Student: The target is pyruvate kinase from Dehalobacter, possibly just one domain of it: MNGVIDRFEGSVAVVEFDGNNRKNINLTDLPAGIKEGDIVVFNDGKWQLDQNQTARLKAEIDILARDVFE

The starting binder is an antibody Fv: VH: EVQLVESGGGLVKPGGSLRLSCAASGFNLYYSFMHWVRQTPEKRLEWVATIIIALDKKYFPDSVKGRFTISRDNAKNSLYLQMNSLRAEDTAVYYCARLGGVRIGGETHLSGVWGQGTTVTVSS VL: DIVMTQTPLSLSVTPGQPASISCKSSQRVLTSKGKDKLNWYLQKPGQSPQLLIYYASNRFSGVPDRFSGSGSGTDFTLKISRVEAEDVGVYYCMQGGNNTLTFGGGTKVEIK

Predicted structure:
């Protein structure tokens, strides 16, 4: 189960999942250093940063934007 | 359910200002290409503004550059279009639209999500 | 600036007959990868625009196969193989290349 960190609201992160569902997840339940746009995955009872998917999405959005706005 | 809802339209005199709101639900704004597009009384569609939150980039056509600004409300899942120094030719129905972006685990190049629009009339 | 010219300005079509709409751009509307960034939208009466075709020829999810897009470079065509009553509205092409978004002037499709 993968989600995107959309924004932070106090002690929670607003996380959007596949199917356009949103949940508020306590920052204490997320990896340290989590940032807006990071992809998190729930594995073995823990939320973990998916560095590969995060890098892929950031690269994809940058490429798509070059064709419209560079 | 994916939705966009515009608000804040009204009647304003030339030289005046309005702030439009776009409330988003059911999708991730961070990786979305979010746009304002207006429809004139003659039914022409005109691009007005773009924001890409993931890249911290904003774009405007020359016709509105310097008069319009776009921002995100961090406390809500919403965008604002601030329109200053309004002119008669700015009279239109203003739509908020998600026209592109990326999704987790899938390819999403374009989106067909438009709000229902909010009407701005600039008249003496 | 890119100019997008749609023809005809209006069509009156007998139900079940085909329709064809042309969109011509003043410049090529290519992405950096050489794809034509040309979309087609339909605005039904009283509704917001809805996406039909992206990248000149790809049908968006849920769009019936009677809609097809073709063309490249500067000349693009939307075809409706058999017009139905639900297809009434104004059709717009849009280019998304060249660091701008530009719409054609629209083509009104009516049933006669």
């Amino acid at each position: 189960m993968n989600g995107v960190i959309d924004r932070f609201e106090g002690s929670v992160a607003v996380v959007e999942f596949d199917g356009n569902n949103r949940k508020n997840i306590n920052l204490t339940d997320l990896p340290a250093g989590i940032k807006e746009g990071d992809i998190v995955v729930f594995n073995d009872g823990k939320w973990q940063l998916d560095q590969n998917q995060t890098a892929r999405l950031k690269a994809e959005i940058d490429i798509l934007a070059r064709d419209v706005f560079e | 359910e994916v939705q966009l809802v515009e608000s804040g339209g009204g009647l304003v005199k030339p030289g005046g200002s309005l702030r439009l709101s776009c409330a988003a639900s059911g999708f991730n704004l961070y990786y979305s290409f979010m746009h304002w597009v207006r429809q004139t009384p003659e039914k022409r569609l005109e691009w007005v503004a773009t924001i890409i939150i993931a890249l911290d980039k904003k774009y405007f056509p020359d016709s509105v550059k310097g008069r319009f600004t776009i921002s995100r409300d961090n406390a809500k899942n919403s965008l604002y279009l601030q329109m200053n120094s309004l002119r008669a030719e700015d009279t239109a129905v203003y739509y908020c639209a998600r026209l592109g972006g990326v999704r987790i685990g899938g390819e999403t190049h374009l989106s067909g999500v438009w709000g229902q629009g909010t009407t701005v009339t600039v008249s003496s | 600036d890119i100019v997008m010219t749609q023809t005809p300005l209006s069509l009156s079509v007998t139900p079940g007959q085909p329709a064809s709409i042309s969109c011509k751009s003043s410049q090529r509307v290519l992405t950096s990868k050489g794809k034509d960034k040309l979309n087609w939208y339909l605005q039904k009466p009283g509704q917001s625009p809805q996406l039909l075709i992206y990248y000149a020829s790809n049908r968006f999810s849920g769009v019936p196969d009677r809609f097809s897009g073709s063309g490249s470079g500067t000349d693009f065509t939307l075809k409706i193989s058999r017009v139905e009553a639900e297809d009434v509205g104004v059709y717009y092409c849009m280019q998304g290349g060249n660091n701008t978004l530009t719409f054609g002037g629209g083509t009104k499709v009516e049933i006669k």

How does it sit?

Tutor: The structures and binding outcomes here are all computed, not measured. Numbering runs sequentially along each chain, with HC and LC marking the binder's heavy and light chains. HC Y31, F33 and L55 lie against a helical stretch around target I61, while HC Y59 and LC N99 meet target F69. HC N28 and R72 make polar contacts with target D6 on a strand.

Student: Imagine a candidate with HC F27Y and Y30H. How does its affinity compare?

Tutor: Predicted affinity is roughly unchanged, so the start remains the incumbent. HC position 27 bonds to target E16 and R22 through its backbone, which either side chain allows. Histidine at HC 30 rests against target E36 and G37, as tyrosine does.

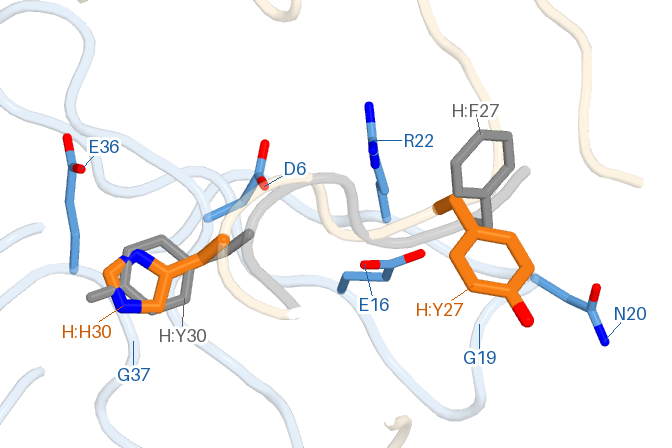
HC F27Y and Y30H near target E16, R22, E36 and G37, with old side chains gray, new ones orange and target residues blue. Here and below, any dashes link polar atoms that lie close in one sampled model; the text counts only contacts that most of the models share.

Student: Does HC R103V weaken or strengthen the association?

Tutor: Neither, by prediction, and the incumbent stays. Arginine only grazes target L57, and valine only grazes target E60 and L64, so neither seems to contribute much.

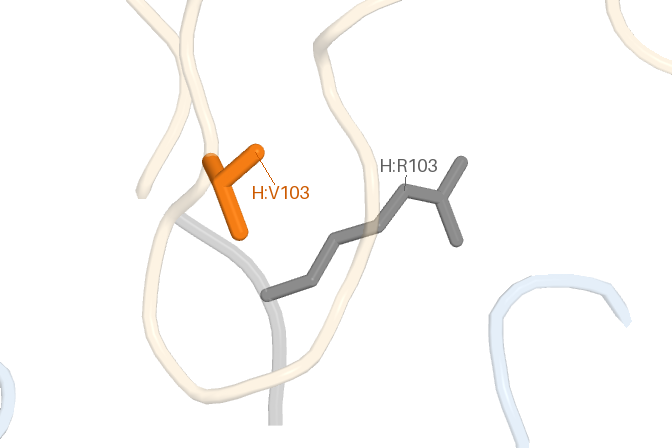
HC R103V, with the old binder overlaid on the new pose and no target residue near enough to draw.

Student: Do HC I53R and G105S undermine what the incumbent does well?

Tutor: No, they are predicted to build on it, and both carry forward. Isoleucine has no lasting contact, whereas arginine forms a salt bridge with target E36. HC position 105 goes from brushing target Q53 to a backbone hydrogen bond with target R56. Pairing opposite charges plausibly helps, but the credit cannot be divided.

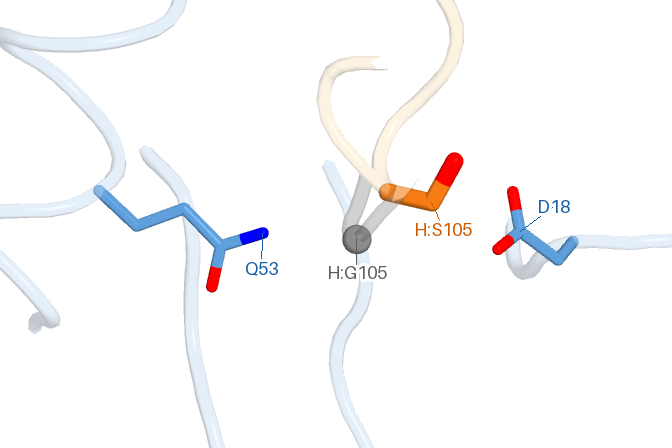
HC G105S with target D18 and Q53.

Student: How does affinity compare with only LC T31D changed?

Tutor: Computed affinity is comparable, so threonine stays. Both residues lie against target D67. Aspartate brings a like charge close to it, apparently at little cost.

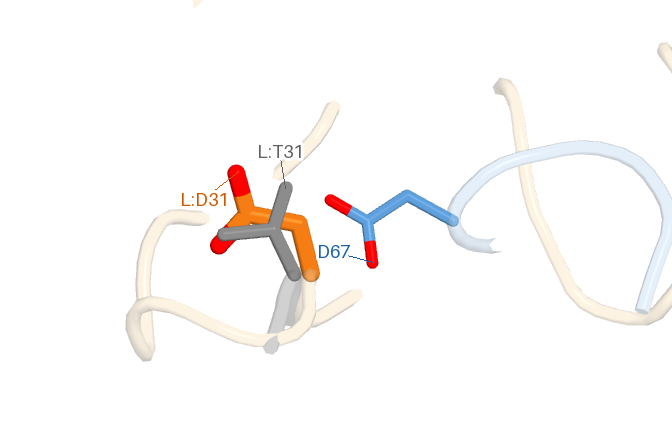
LC T31D beside target D67.

Student: Does HC G106V loosen or tighten the association?

Tutor: It tightens it in the model, making a new incumbent. Glycine skims target R56, L57 and E60; valine skims target V4, I39, Q53 and L57. Those more hydrophobic neighbours may suit valine, or it may stiffen the loop, but such faint contacts leave the gain unexplained.

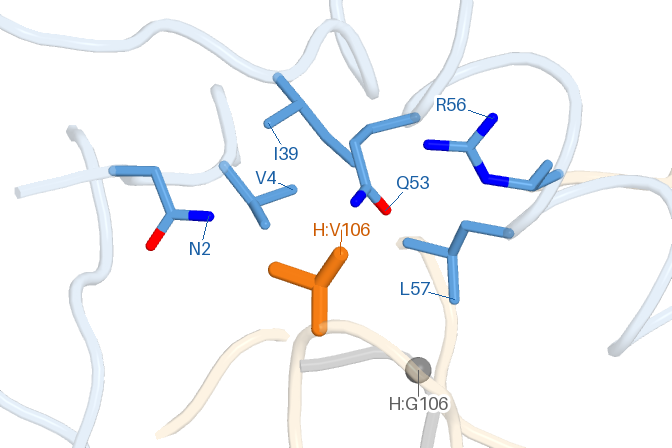
HC G106V among target V4, I39, Q53 and L57.

Student: Does LC L101D undercut the incumbent?

Tutor: Yes, predicted binding falls, and leucine stays. It packs against target V68 and F69, while aspartate finds no stable partner. The backbone bond between LC T100 and target V68 also goes. A charge seems poorly suited to this greasy patch.

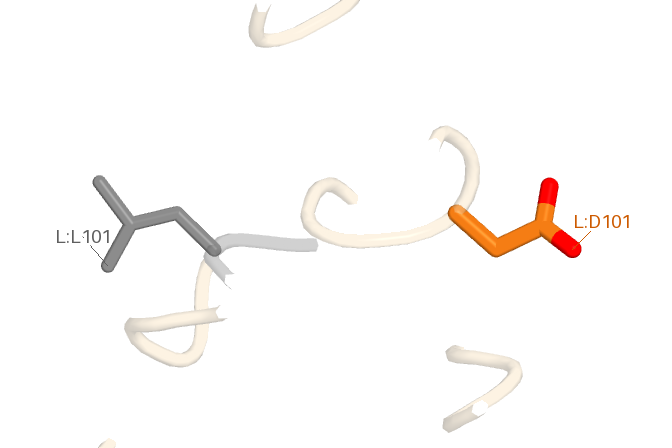
LC L101D, with the old binder overlaid on the new pose and no target residue within drawing range.

Student: Suppose a candidate carries HC Y31F and LC T100V. Is affinity higher or lower?

Tutor: Lower, as predicted, so neither is kept. Phenylalanine preserves the packing against target V4, G37, L57 and I61, but lacks the hydroxyl that bonds to the G37 backbone. LC V100 loses the backbone bond to target V68. Either loss could be responsible.

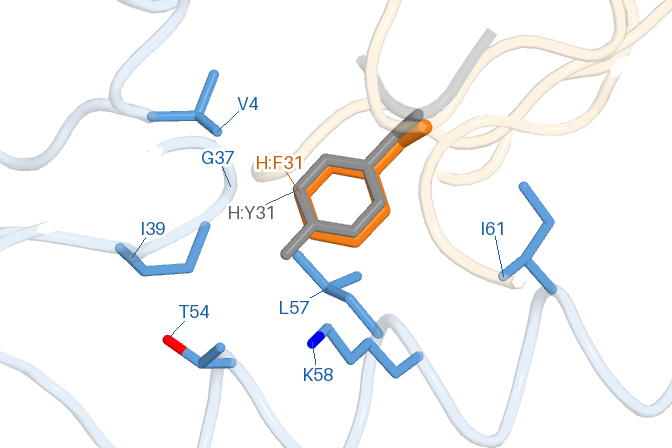
HC Y31F among target V4, G37, L57 and I61.

Student: Do HC Y59E and S105Y strengthen or weaken the association?

Tutor: They are predicted to weaken it, and the incumbent stands. HC Y59 covers target F69 and E70 and hydrogen-bonds to the latter, while glutamate hardly reaches F69. HC S105, by now bonded to target E60, gives way to a tyrosine lying against target N2 and D18. The pose also shifts, further blurring the cause.

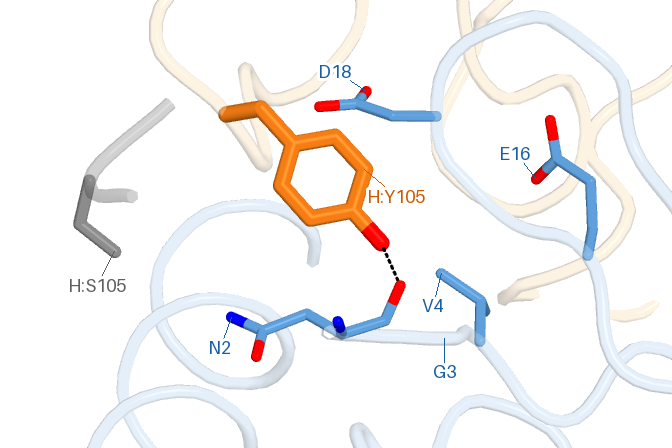
HC S105Y near target N2 and D18, with the old binder overlaid on the new pose.

Student: Does HC L55N undermine the incumbent?

Tutor: Yes, severely in the prediction, so it is dropped. Leucine sits against target I61 and D62. Losing that nonpolar contact is a plausible cause, but the asparagine candidate cannot be placed reliably, so its contacts are unknown.

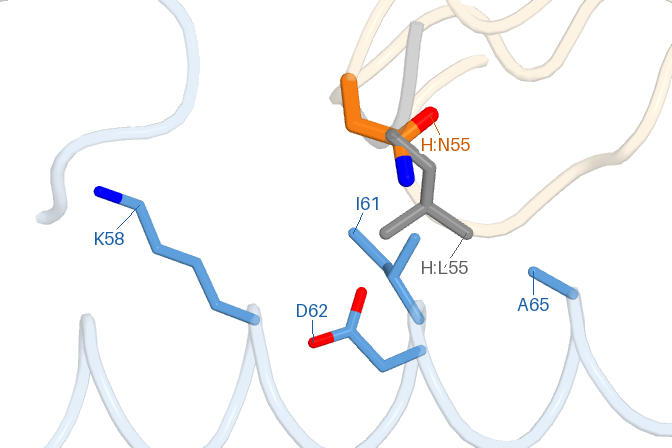
HC L55N with target K58, I61, D62 and A65.

Student: Picture the incumbent with just HC L29S. What happens to affinity?

Tutor: Predicted affinity rises, and this becomes the incumbent. Leucine's backbone bond to target D6 disappears, and serine only brushes target D6 and E16. However, HC R53 gains a salt bridge and a hydrogen bond to target D6, and HC Y31 reaches target K58. Some other contacts go, but the smaller residue may let its neighbours settle more favorably.

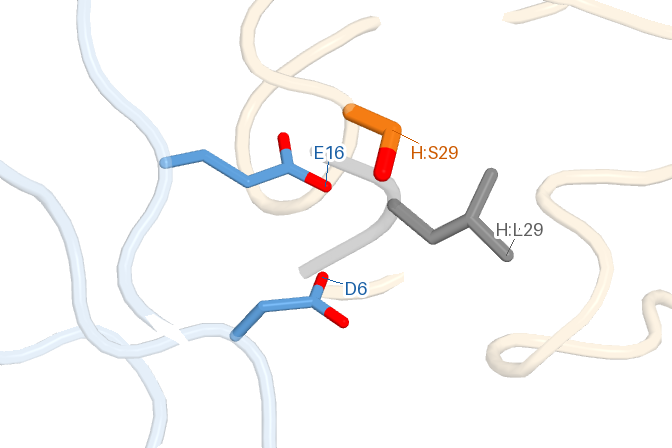
HC L29S near target D6 and E16.

Student: Is the association stronger or weaker with HC Y59R and V102I?

Tutor: Far weaker, as modelled, and both are dropped. Arginine keeps target F69 but loses tyrosine's hold on target E70. Isoleucine meets target E60, I61 and L64, where valine has no steady partner. Meanwhile HC F33 and W47 lose target F69. This pair alone cannot show which change does the harm.

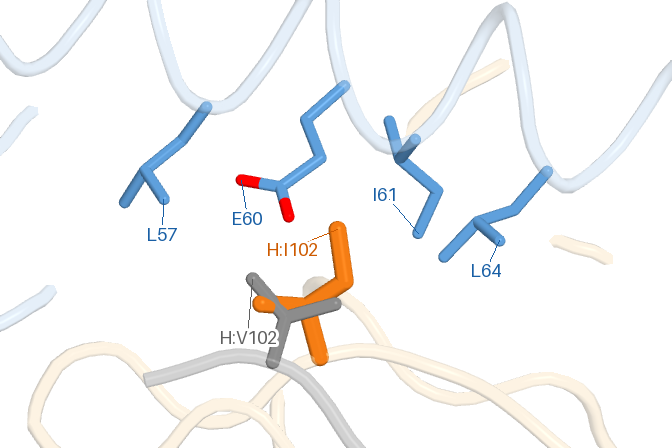
HC V102I near target E60, I61 and L64.

Student: Does HC L59, from the change Y59L, erode what the incumbent does well?

Tutor: Yes, predicted binding drops sharply, so tyrosine stays. Leucine still touches target F69, but the packing and hydrogen bond with target E70 vanish. HC L55 also leaves target I61 and D62, and HC K57 loses its salt bridge to target D62. Hydrophobicity alone seems insufficient here.

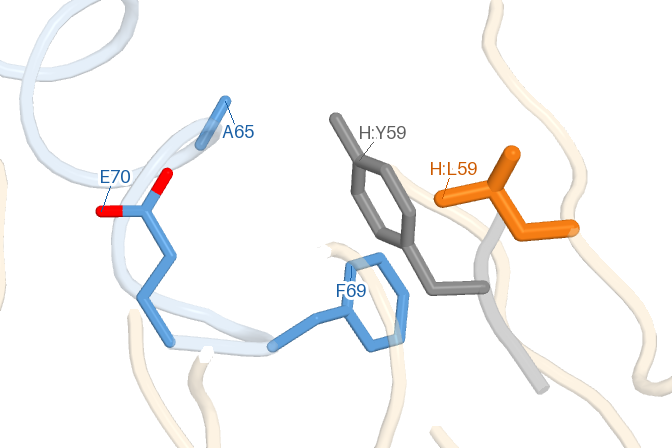
HC Y59L with target A65, F69 and E70.

Student: How does a version with HC L55W and LC N98M compare in affinity?

Tutor: Its expected affinity is much lower, and neither change is kept. Tryptophan lies against target K58 and I61 instead of I61 and D62, and HC K57 loses a salt bridge to target E70. LC position 98 only skims target D67 and V68 either way. That makes the bulky ring my suspect, though it is not isolated.

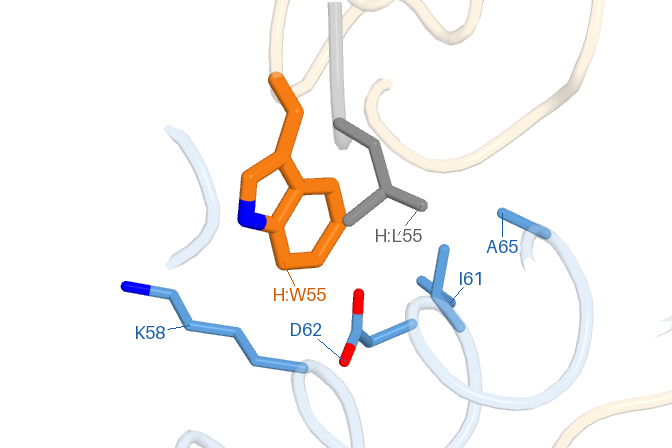
HC L55W with target K58, I61, D62 and A65.

Student: Does HC Y30E weaken or strengthen the association?

Tutor: It weakens it greatly in the model, so the incumbent holds. Glutamate keeps target G37 but loses target E36. Repulsion between the acids is a reasonable inference, and fits the earlier tolerance of largely neutral histidine.

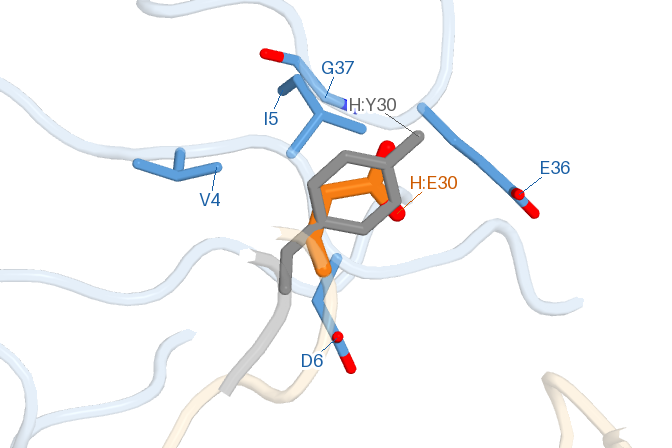
HC Y30E near target D6, E36 and G37.

Student: Does HC V102I alone undermine the incumbent?

Tutor: No, it is predicted to keep pace, and valine stays. Isoleucine adds contact with target L64 without evident benefit. This points to HC Y59R as the likely problem in the earlier pair.

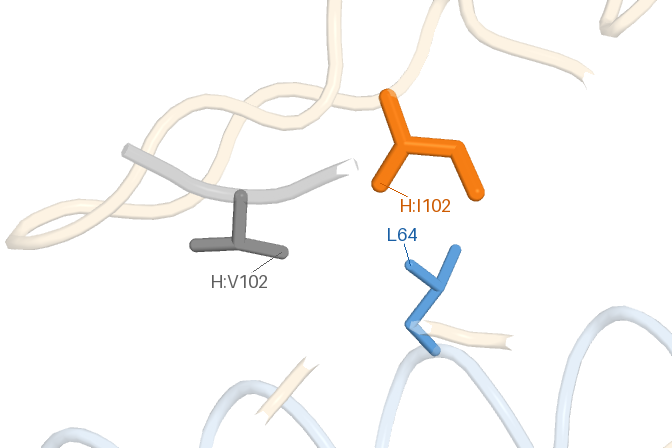
HC V102I beside target L64, with the old binder overlaid on the new pose.

Student: Imagine HC F33L together with R53I. Where does affinity land?

Tutor: Lower, by prediction, so both are dropped. Leucine retains target I61 and L64 but loses the ring's contacts with target A65 and F69. Isoleucine gives up the salt bridges to target D6 and E36, although HC R72 picks them up. Either change could account for the decline.

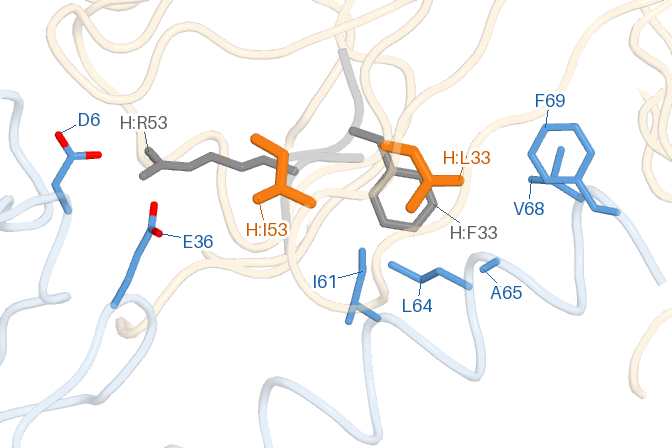
HC F33L and R53I with target D6, E36, I61, L64, A65 and F69.

Student: Which design comes out best overall?

Tutor: The one carrying HC L29S, I53R, G105S and G106V. It is predicted to bind far better than the start, with moderate confidence in its interface: VH: EVQLVESGGGLVKPGGSLRLSCAASGFNSYYSFMHWVRQTPEKRLEWVATIIRALDKKYFPDSVKGRFTISRDNAKNSLYLQMNSLRAEDTAVYYCARLGGVRISVETHLSGVWGQGTTVTVSS VL: DIVMTQTPLSLSVTPGQPASISCKSSQRVLTSKGKDKLNWYLQKPGQSPQLLIYYASNRFSGVPDRFSGSGSGTDFTLKISRVEAEDVGVYYCMQGGNNTLTFGGGTKVEIK

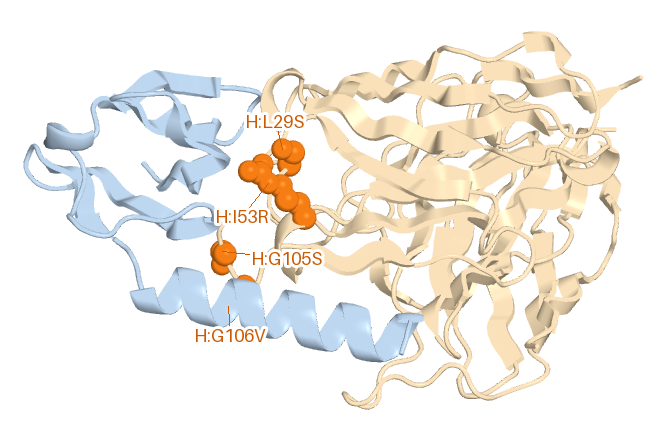
The whole final complex, with the target pale blue, the binder pale orange and side chains that differ from the start as orange spheres.

Student: So what does this target want from a binder?

Tutor: The predictions favor nonpolar cover for target I61, L64, V68 and F69: leucine at HC 55 and LC 101, and probably phenylalanine at HC 33. They favor tyrosine where a ring can pack while its hydroxyl bonds, clearly at HC 59 beside target F69 and E70, and tentatively at HC 31 beside target G37.

Target D6 and E36 appear to suit arginine at HC 53, though the evidence comes from paired changes, as it does for serine at HC 105. Serine at HC 29 and valine at HC 106 help with little direct contact.

The predictions argue against acids at HC 30 and LC 101, against asparagine and perhaps extra bulk at HC 55, and against replacing HC Y59.